The target was a GTP cyclohydrolase from Pseudomonadota, or possibly one domain of it. Its site was a mostly helical surface where hydrophobic side chains lay among charged ones, beside two arginines from a strand and a loop.

Target sequence: MFIVSLSYKVSIDQVEAHLEGHIAWLKSAYQREILLASGRKVPRTGGVLLARGDRATLEACLAEDPFKIHDLADYEIVEFEPSIAAPGLEGLLE

Starting binder, an 89-residue helical minibinder: SEHVRFLYRRSLRLVEEMEEMIEKYEAPELEPVVEAEREVIEEFRDLVENIERYSPEEARRRAFDLYFDVPEAHMFVELFVERLVRERQ

Co-folded model of the target and the binder:
């Protein structure tokens, strides 16, 4: 399982220019069942993705993100093995 | 300011589309999502109506932050109804 941290390194005008493409990419990544959750950081300096699968598949998926293609954000990937989950979230352990 | 008003109008259209999808696919469980986005729309309207109280950079930042939430919610509704259609087959 992966935590992916996106940190914007360009102006919001540049980020917005690719926002619709980024949302379309998110939708595709959810449809492909690569993403489990996503959201904006607080404060809103970027985003966070919760992802599943193998690392090579995730990295190929991230390479298609317009924010990555246009170098709008720095990406950090943290891989972890979930060992415990709250009741109702046991699916994360699979 | 013209761009800020454009993003506001785009947001209104996206929420309208979410409401249309809920009705079309009979998904009333999504109403809380739409209600949350109506609150975002109200904040956006307040920004537009009081735009002179903000520097251009401030207004642009606030508009970007508000707009980003609406397409994300719209995407969620799309994914939800796609799953619902599959489950009803």
């Amino acid at each position: 399982m992966f935590i992916v941290s996106l940190s914007y390194k360009v102006s919001i005008d540049q980020v917005e220019a690719h926002l619709e493409g980024h949302i379309a990419w998110l939708k595709s990544a959810y449809q492909r069942e690569i993403l489990l959750a996503s959201g904006r950081k607080v404060p809103r300096t970027g985003g966070v993705l919760l992802a599943r699968g193998d690392r090579a598949t995730l990295e190929a998926c991230l390479a298609e993100d317009p924010f990555k293609i246009h170098d709008l954000a720095d990406y950090e990937i943290v891989e972890f093995e979930p060992s415990i989950a709250a009741p109702g979230l046991e699916g994360l352990l699979e | 300011s013209e761009h800020v008003r454009f993003l506001y109008r785009r947001s209104l259209r996206l929420v309208e589309e979410m409401e249309e999808m809920i009705e079309k696919y009979e998904a009333p469980e999504l109403e809380p999502v739409v209600e949350a986005e109506r609150e975002v729309i109200e904040e956006f309207r307040d920004l537009v109506e009081n735009i002179e109280r903000y520097s251009p950079e401030e207004a642009r930042r606030r508009a970007f932050d508000l707009y980003f939430d609406v397409p994300e919610a719209h995407m969620f509704v799309e994914l939800f109804v796609e799953r619902l259609v599959r489950e009803r087959q």

Every structure and outcome described here was computed by prediction, and none was measured in an experiment.

The binder's third helix supplied most of the starting interface. Its F64, Y67, F68, M75 and L79 lay along the target's helices, while its charged residues paired with opposite charges nearby. Each step made one or two substitutions in the running best, initially the starting binder.

The first step combined R61->K and E72->L in helix 3. R61 had rested on target I12, and E72 had grazed target I23, L26 and R40. Predicted binding was far weaker, and both were discarded. The variant could not be placed reliably on the target, and neither substitution could be singled out as the cause.

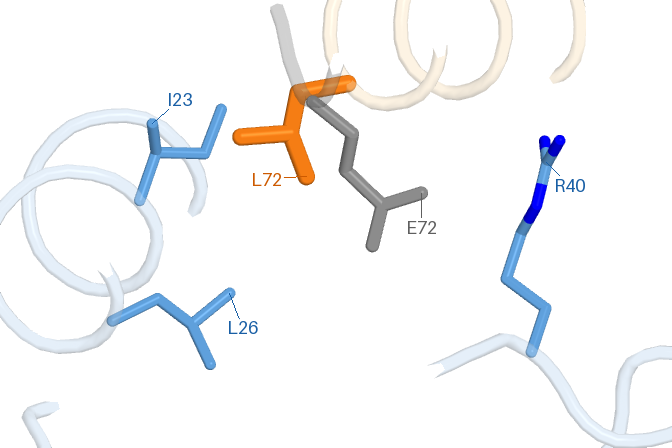
E72->L is shown with target I23, L26 and R40, with the old side chain gray, the new one orange and target residues blue. The close-ups each come from a single predicted structure, whose polar contacts are dashed; some don't hold up in repeat predictions, and the text doesn't count them.

Next, E35->K reversed a charge in helix 2, at a position without steady target contact. The ranking was essentially unchanged, so the starting binder stayed. K35 also made no steady contact, which probably explained the tolerance, although hydrogen bonds appeared from binder R61 to the backbone of target R44 and from binder Y67 to target E20.

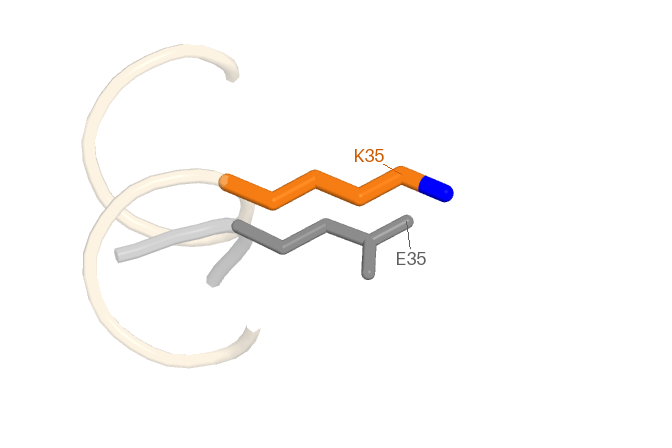
E35->K is shown, with no target residue near enough to draw.

The third step paired E52->P in helix 2 with D65->W in helix 3. E52 had no steady partner, whereas D65 lay against target R44 and made backbone hydrogen bonds with target R40 and R44. The calculation strongly favored the pair, which became the running best. W65 packed against target Y8, I12 and R44 and kept a backbone hydrogen bond with the last, while binder F68 lost touch with target R40. P52 stayed off the interface, so the broad indole ring was the likelier source of the gain, though it was not tested alone.

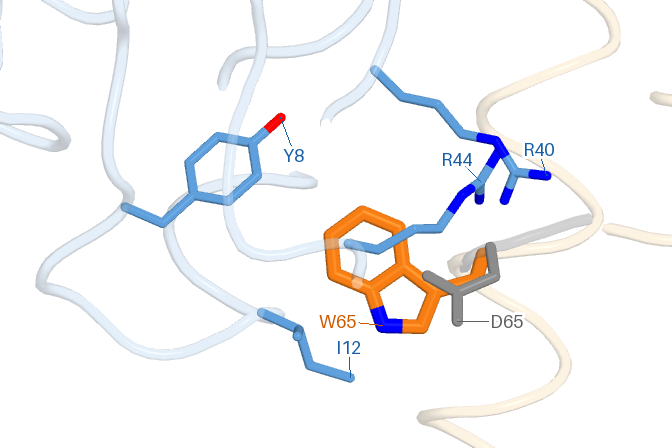
D65->W is shown with target Y8, I12, R40 and R44.

R10->K in helix 1 then came with P32->D in helix 2. R10 had formed a salt bridge with target E20, and P32 had no lasting contact. The variant ranked far lower and was dropped. K10 kept the bridge, but binder H3 and L7 lost their packing on target E16, as did binder W65 on target I12. Either substitution may have shifted how the helices sat.

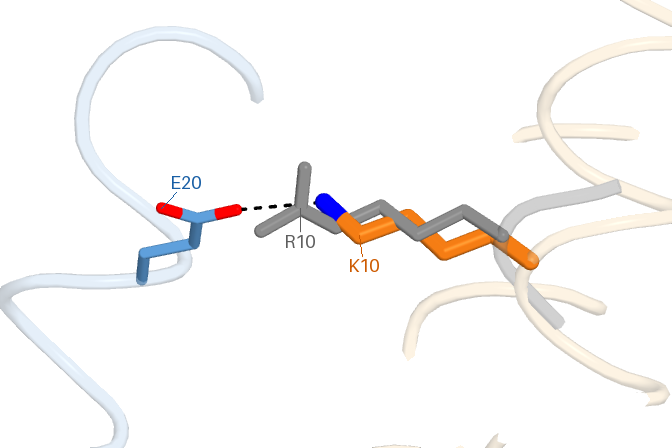
R10->K is shown with target E20.

In the fifth step, R83->K changed a helix 3 residue that made no steady contact with the target. Predicted binding became much weaker, and arginine stayed. No dependable arrangement of the complex emerged, and the contacts offered no explanation.

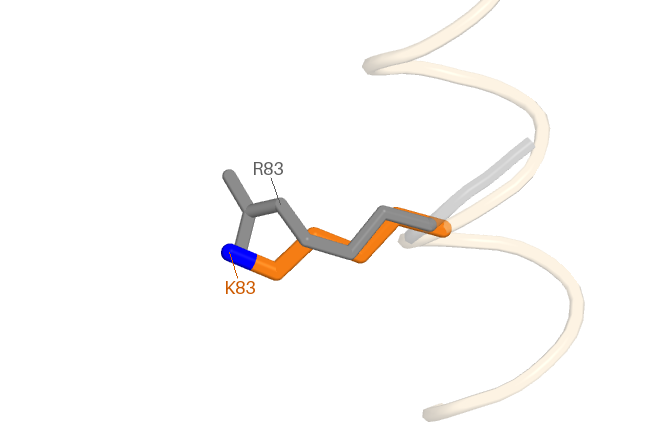
R83->K is shown overlaid on the earlier design's pose, with no target residue near enough to draw.

The next step made L66->F and D69->F in helix 3. L66 had brushed target R44, with which D69 formed a salt bridge. The pair was strongly disfavored by the calculation and set aside. F66 made no steady contact, and F69 lay against target R40 and R44. Losing the charge pair was a plausible cost despite a new bridge from binder E72 to target R40, but some packing on target I12 and K27 also disappeared.

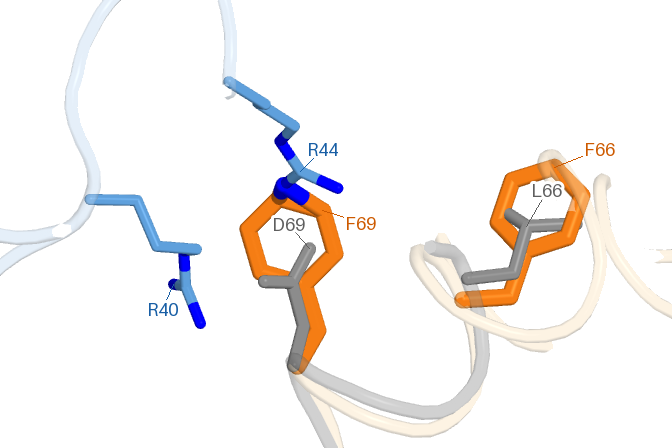
D69->F and L66->F are shown with target R40 and R44.

F64->Y added a hydroxyl to the helix 3 ring that sat on target I12, V15 and E16. This design ranked far lower, so phenylalanine remained. Y64 touched target D13 in place of V15, binder R60 lost its bridge to target D13, and binder H3 and L7 no longer packed on target E16. The polar hydroxyl probably suited this partly hydrophobic patch poorly and displaced the ring.

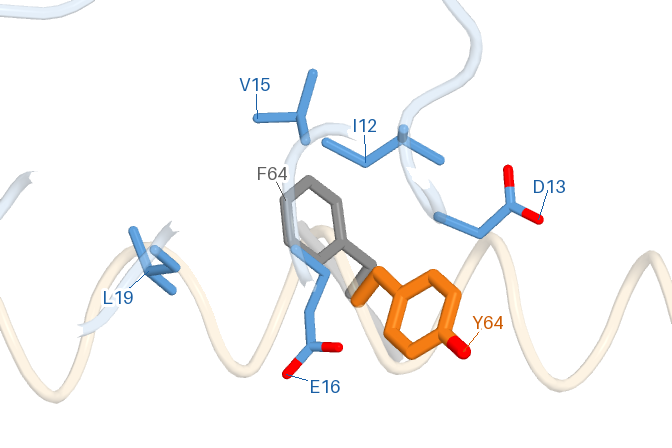
F64->Y is shown with target I12, D13, V15, E16 and L19.

The eighth step joined H3->N in helix 1 to M75->S in helix 3. H3 had packed against and hydrogen-bonded to target E16, while M75 had spanned target I23, L26, K27 and Y30. Predicted binding was far weaker, and neither was kept. The binder's placement became uncertain. Serine was probably too small and polar to cover methionine's patch, although H3->N may have contributed.

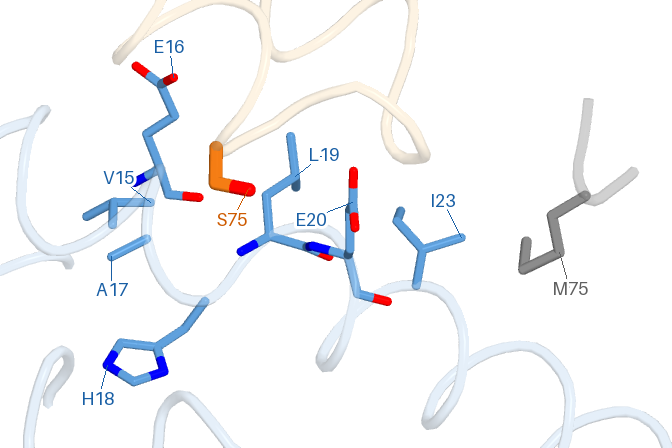
M75->S is shown overlaid on the earlier design's pose, with target V15, E16, A17, H18, L19, E20 and I23.

E78->D shortened a helix 3 side chain that both lay against target K27 and formed a salt bridge with it. The calculation strongly disfavored it, and glutamate was retained. No reliable complex was predicted. Because the charge was unchanged, the loss suggested that reach mattered, or that aspartate supported the helix less well.

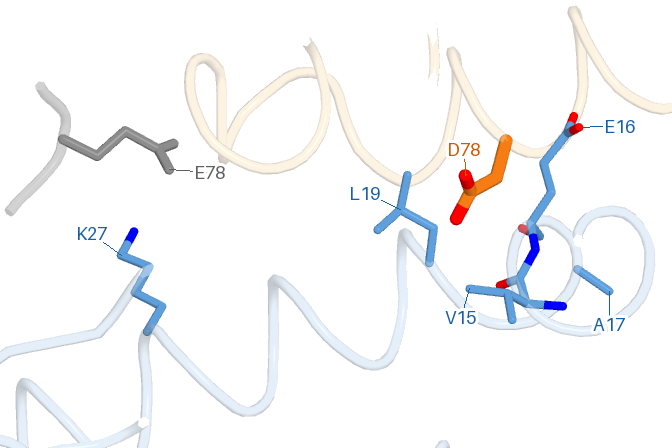
E78->D is shown overlaid on the earlier design's pose, with target V15, E16, A17, L19 and K27.

In the tenth step, R60->Y replaced the helix 3 arginine that bridged to target D13 and E16. Predicted binding was stronger, making this the running best. Y60 packed against target I12, D13 and E16 and hydrogen-bonded to the last. A ring that covered surface while keeping a polar contact apparently outweighed the salt bridges, which often contribute little when exposed to water.

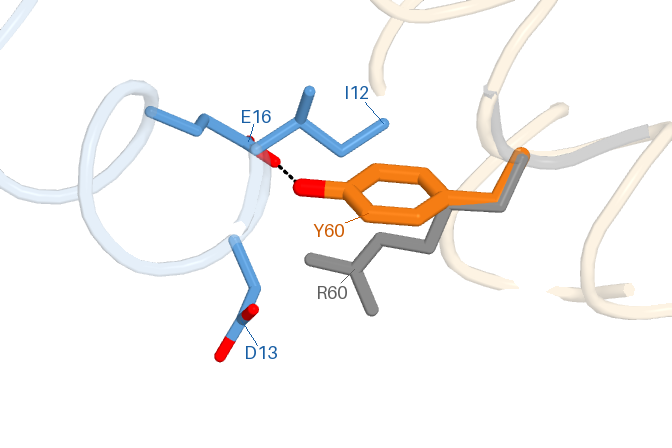
R60->Y is shown with target I12, D13 and E16.

A36->S in helix 2 was then tried with H74->K in helix 3. Neither original residue had touched the target consistently. The variant ranked far lower and was discarded. It had no trustworthy docked position. A disturbance of the binder's own fold was possible, but the contacts did not reveal the cause.

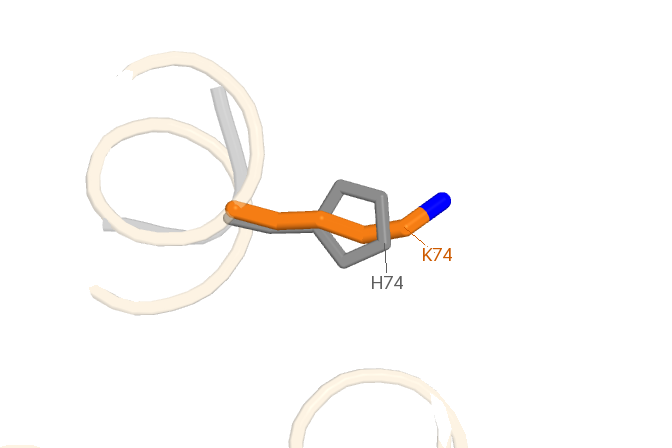
H74->K is shown overlaid on the earlier design's pose, with no target residue near enough to draw.

The twelfth step combined N50->R in helix 2 with P71->L in helix 3. N50 had no steady contact, and P71 only skimmed target L19 and I23. The pair was favored by the calculation and became the running best. R50 stayed off the interface, while L71 settled onto target L19 and I23. Binder F64, Y67 and F68 gained contacts with target L19, E20 and I23, respectively, although binder W65 and E72 lost some. Leucine probably filled the hydrophobic patch and relieved a proline's strain on the helix, but its effect was not isolated.

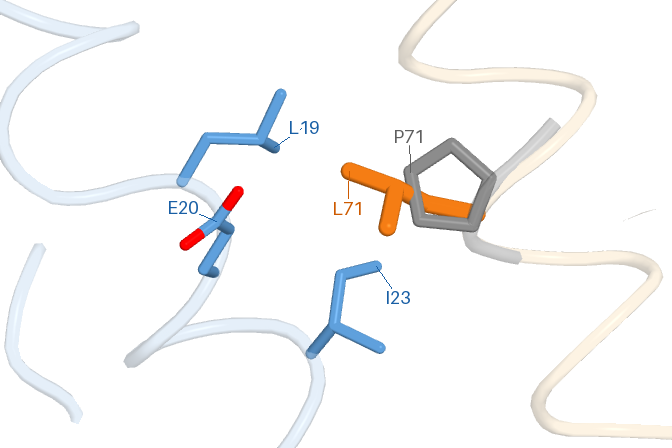
P71->L is shown with target L19, E20 and I23.

Next came H3->K and D69->Y. H3 had packed on and hydrogen-bonded to target E16, and D69 had bridged to target R40 and R44. Predicted binding was much weaker, so neither was carried forward. K3 formed a salt bridge with target E16, on which binder Y60 no longer packed, and Y69 merely rested on target R40. As with phenylalanine, removing the acid beside two arginines was a likely cost.

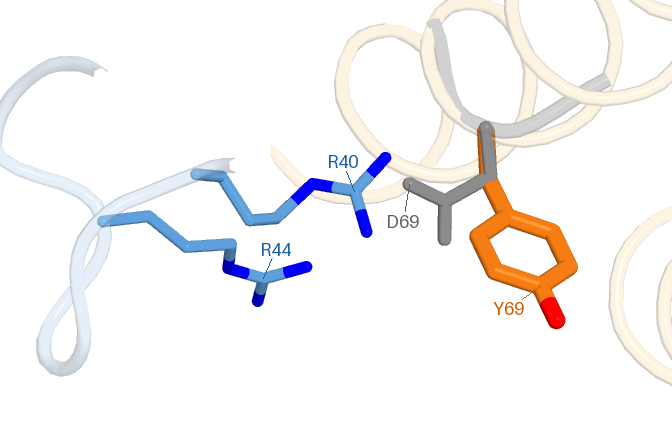
D69->Y is shown with target R40 and R44.

The fourteenth step made F64->Y together with W65->V. F64 now touched target I12, V15, E16 and L19, and W65 touched target Y8 and R44. The design ranked lower, leaving the running best in place. Y64 kept the same partners, V65 reached only target R44, and binder F68 regained target R40. Both the added hydroxyl and the loss of the large ring could have contributed.

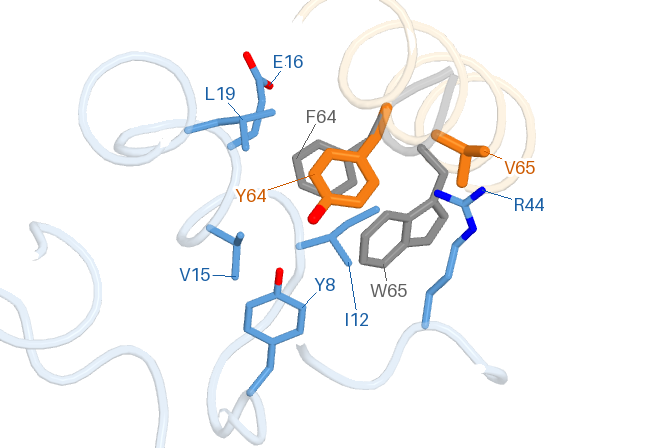
F64->Y and W65->V are shown with target Y8, I12, V15, E16, L19 and R44.

L7->Y in helix 1 was then paired with D69->Y. L7 had leaned on target E16, and D69 had paired with both target arginines. The calculation strongly disfavored the combination, and it was dropped. Y7 added a hydrogen bond to target E16, but binder H3 and Y60 lost theirs, suggesting competition for that carboxylate. Y69 again gave up the salt bridges for packing on target R40.

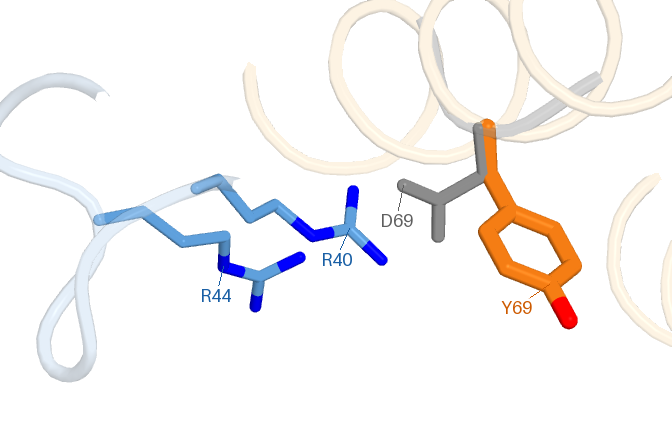
D69->Y is shown beside target R40 and R44.

In the sixteenth step, E72->D shortened a helix 3 residue that lightly touched target I23. Predicted binding was about the same, and the running best was retained. D72 bridged to target R40 and binder W65 packed on that arginine, but binder M75 lost target Y30. The gains and the loss may have cancelled.

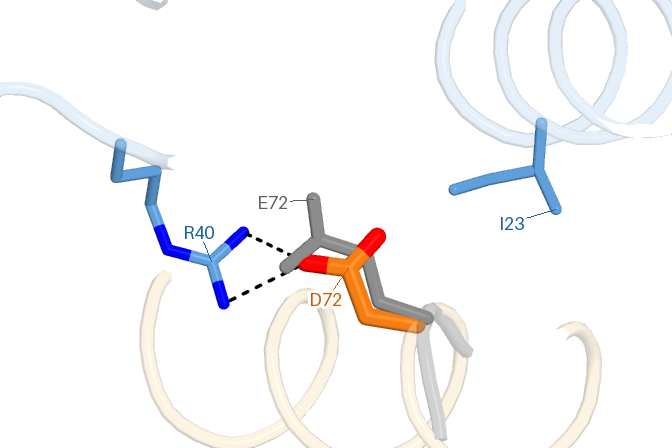
E72->D is shown with target I23 and R40.

Another step combined H3->Y in helix 1 with L79->W in helix 3. H3 had engaged target E16, and L79 had lain against target K27 and Y30. The variant ranked lower and was not kept. Y3 preserved histidine's contacts, whereas W79 moved to target Y30 and Q31, and binder E78 lost its packing on target K27. The bulky ring may have disturbed this end of the interface, despite new contacts for binder W65 and F68.

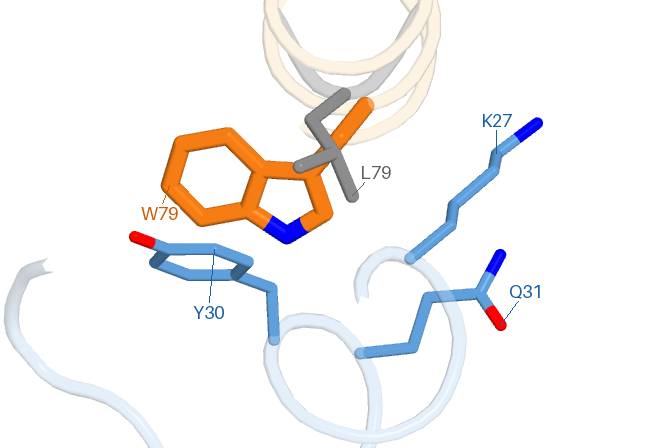
L79->W is shown with target K27, Y30 and Q31.

The overall best was the design from the twelfth step, carrying N50->R, E52->P, R60->Y, D65->W and P71->L. It ranked far higher than the starting binder, and its interface was predicted with confidence.

Final sequence: SEHVRFLYRRSLRLVEEMEEMIEKYEAPELEPVVEAEREVIEEFRDLVERIPRYSPEEAYRRAFWLYFDVLEAHMFVELFVERLVRERQ

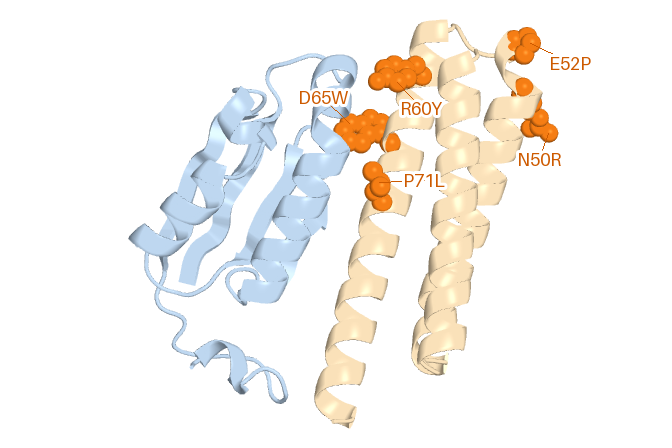
The final complex is shown with the target pale blue, the binder pale orange and the side chains that differ from the start as orange spheres.

The predictions favored an aromatic and hydrophobic face on binder helix 3. Binder Y60 and F64 covered the region around target I12 and E16, and binder W65 reached target Y8 and R44. Binder Y67, F68 and L71 covered the patch formed by target L19 and I23, and binder M75 and L79 extended the face to target Y30. Among the gains, only tyrosine at position 60 was isolated. Around this face, the favored design kept polar partners: binder D69 for target R40 and R44, binder E78 and E82 for target K27, binder H3 for target E16, and binder R10 for target E20.

Single substitutions argued against a hydroxyl on binder F64, a shorter acid at 78 and lysine at 83. Paired substitutions argued, less directly, against aromatic rings at binder position 69, small residues at 65 or 75, and tryptophan at 79. Overall, the calculation favored fuller packing on the target's hydrophobic patches, with the acids facing its arginines and lysine left in place.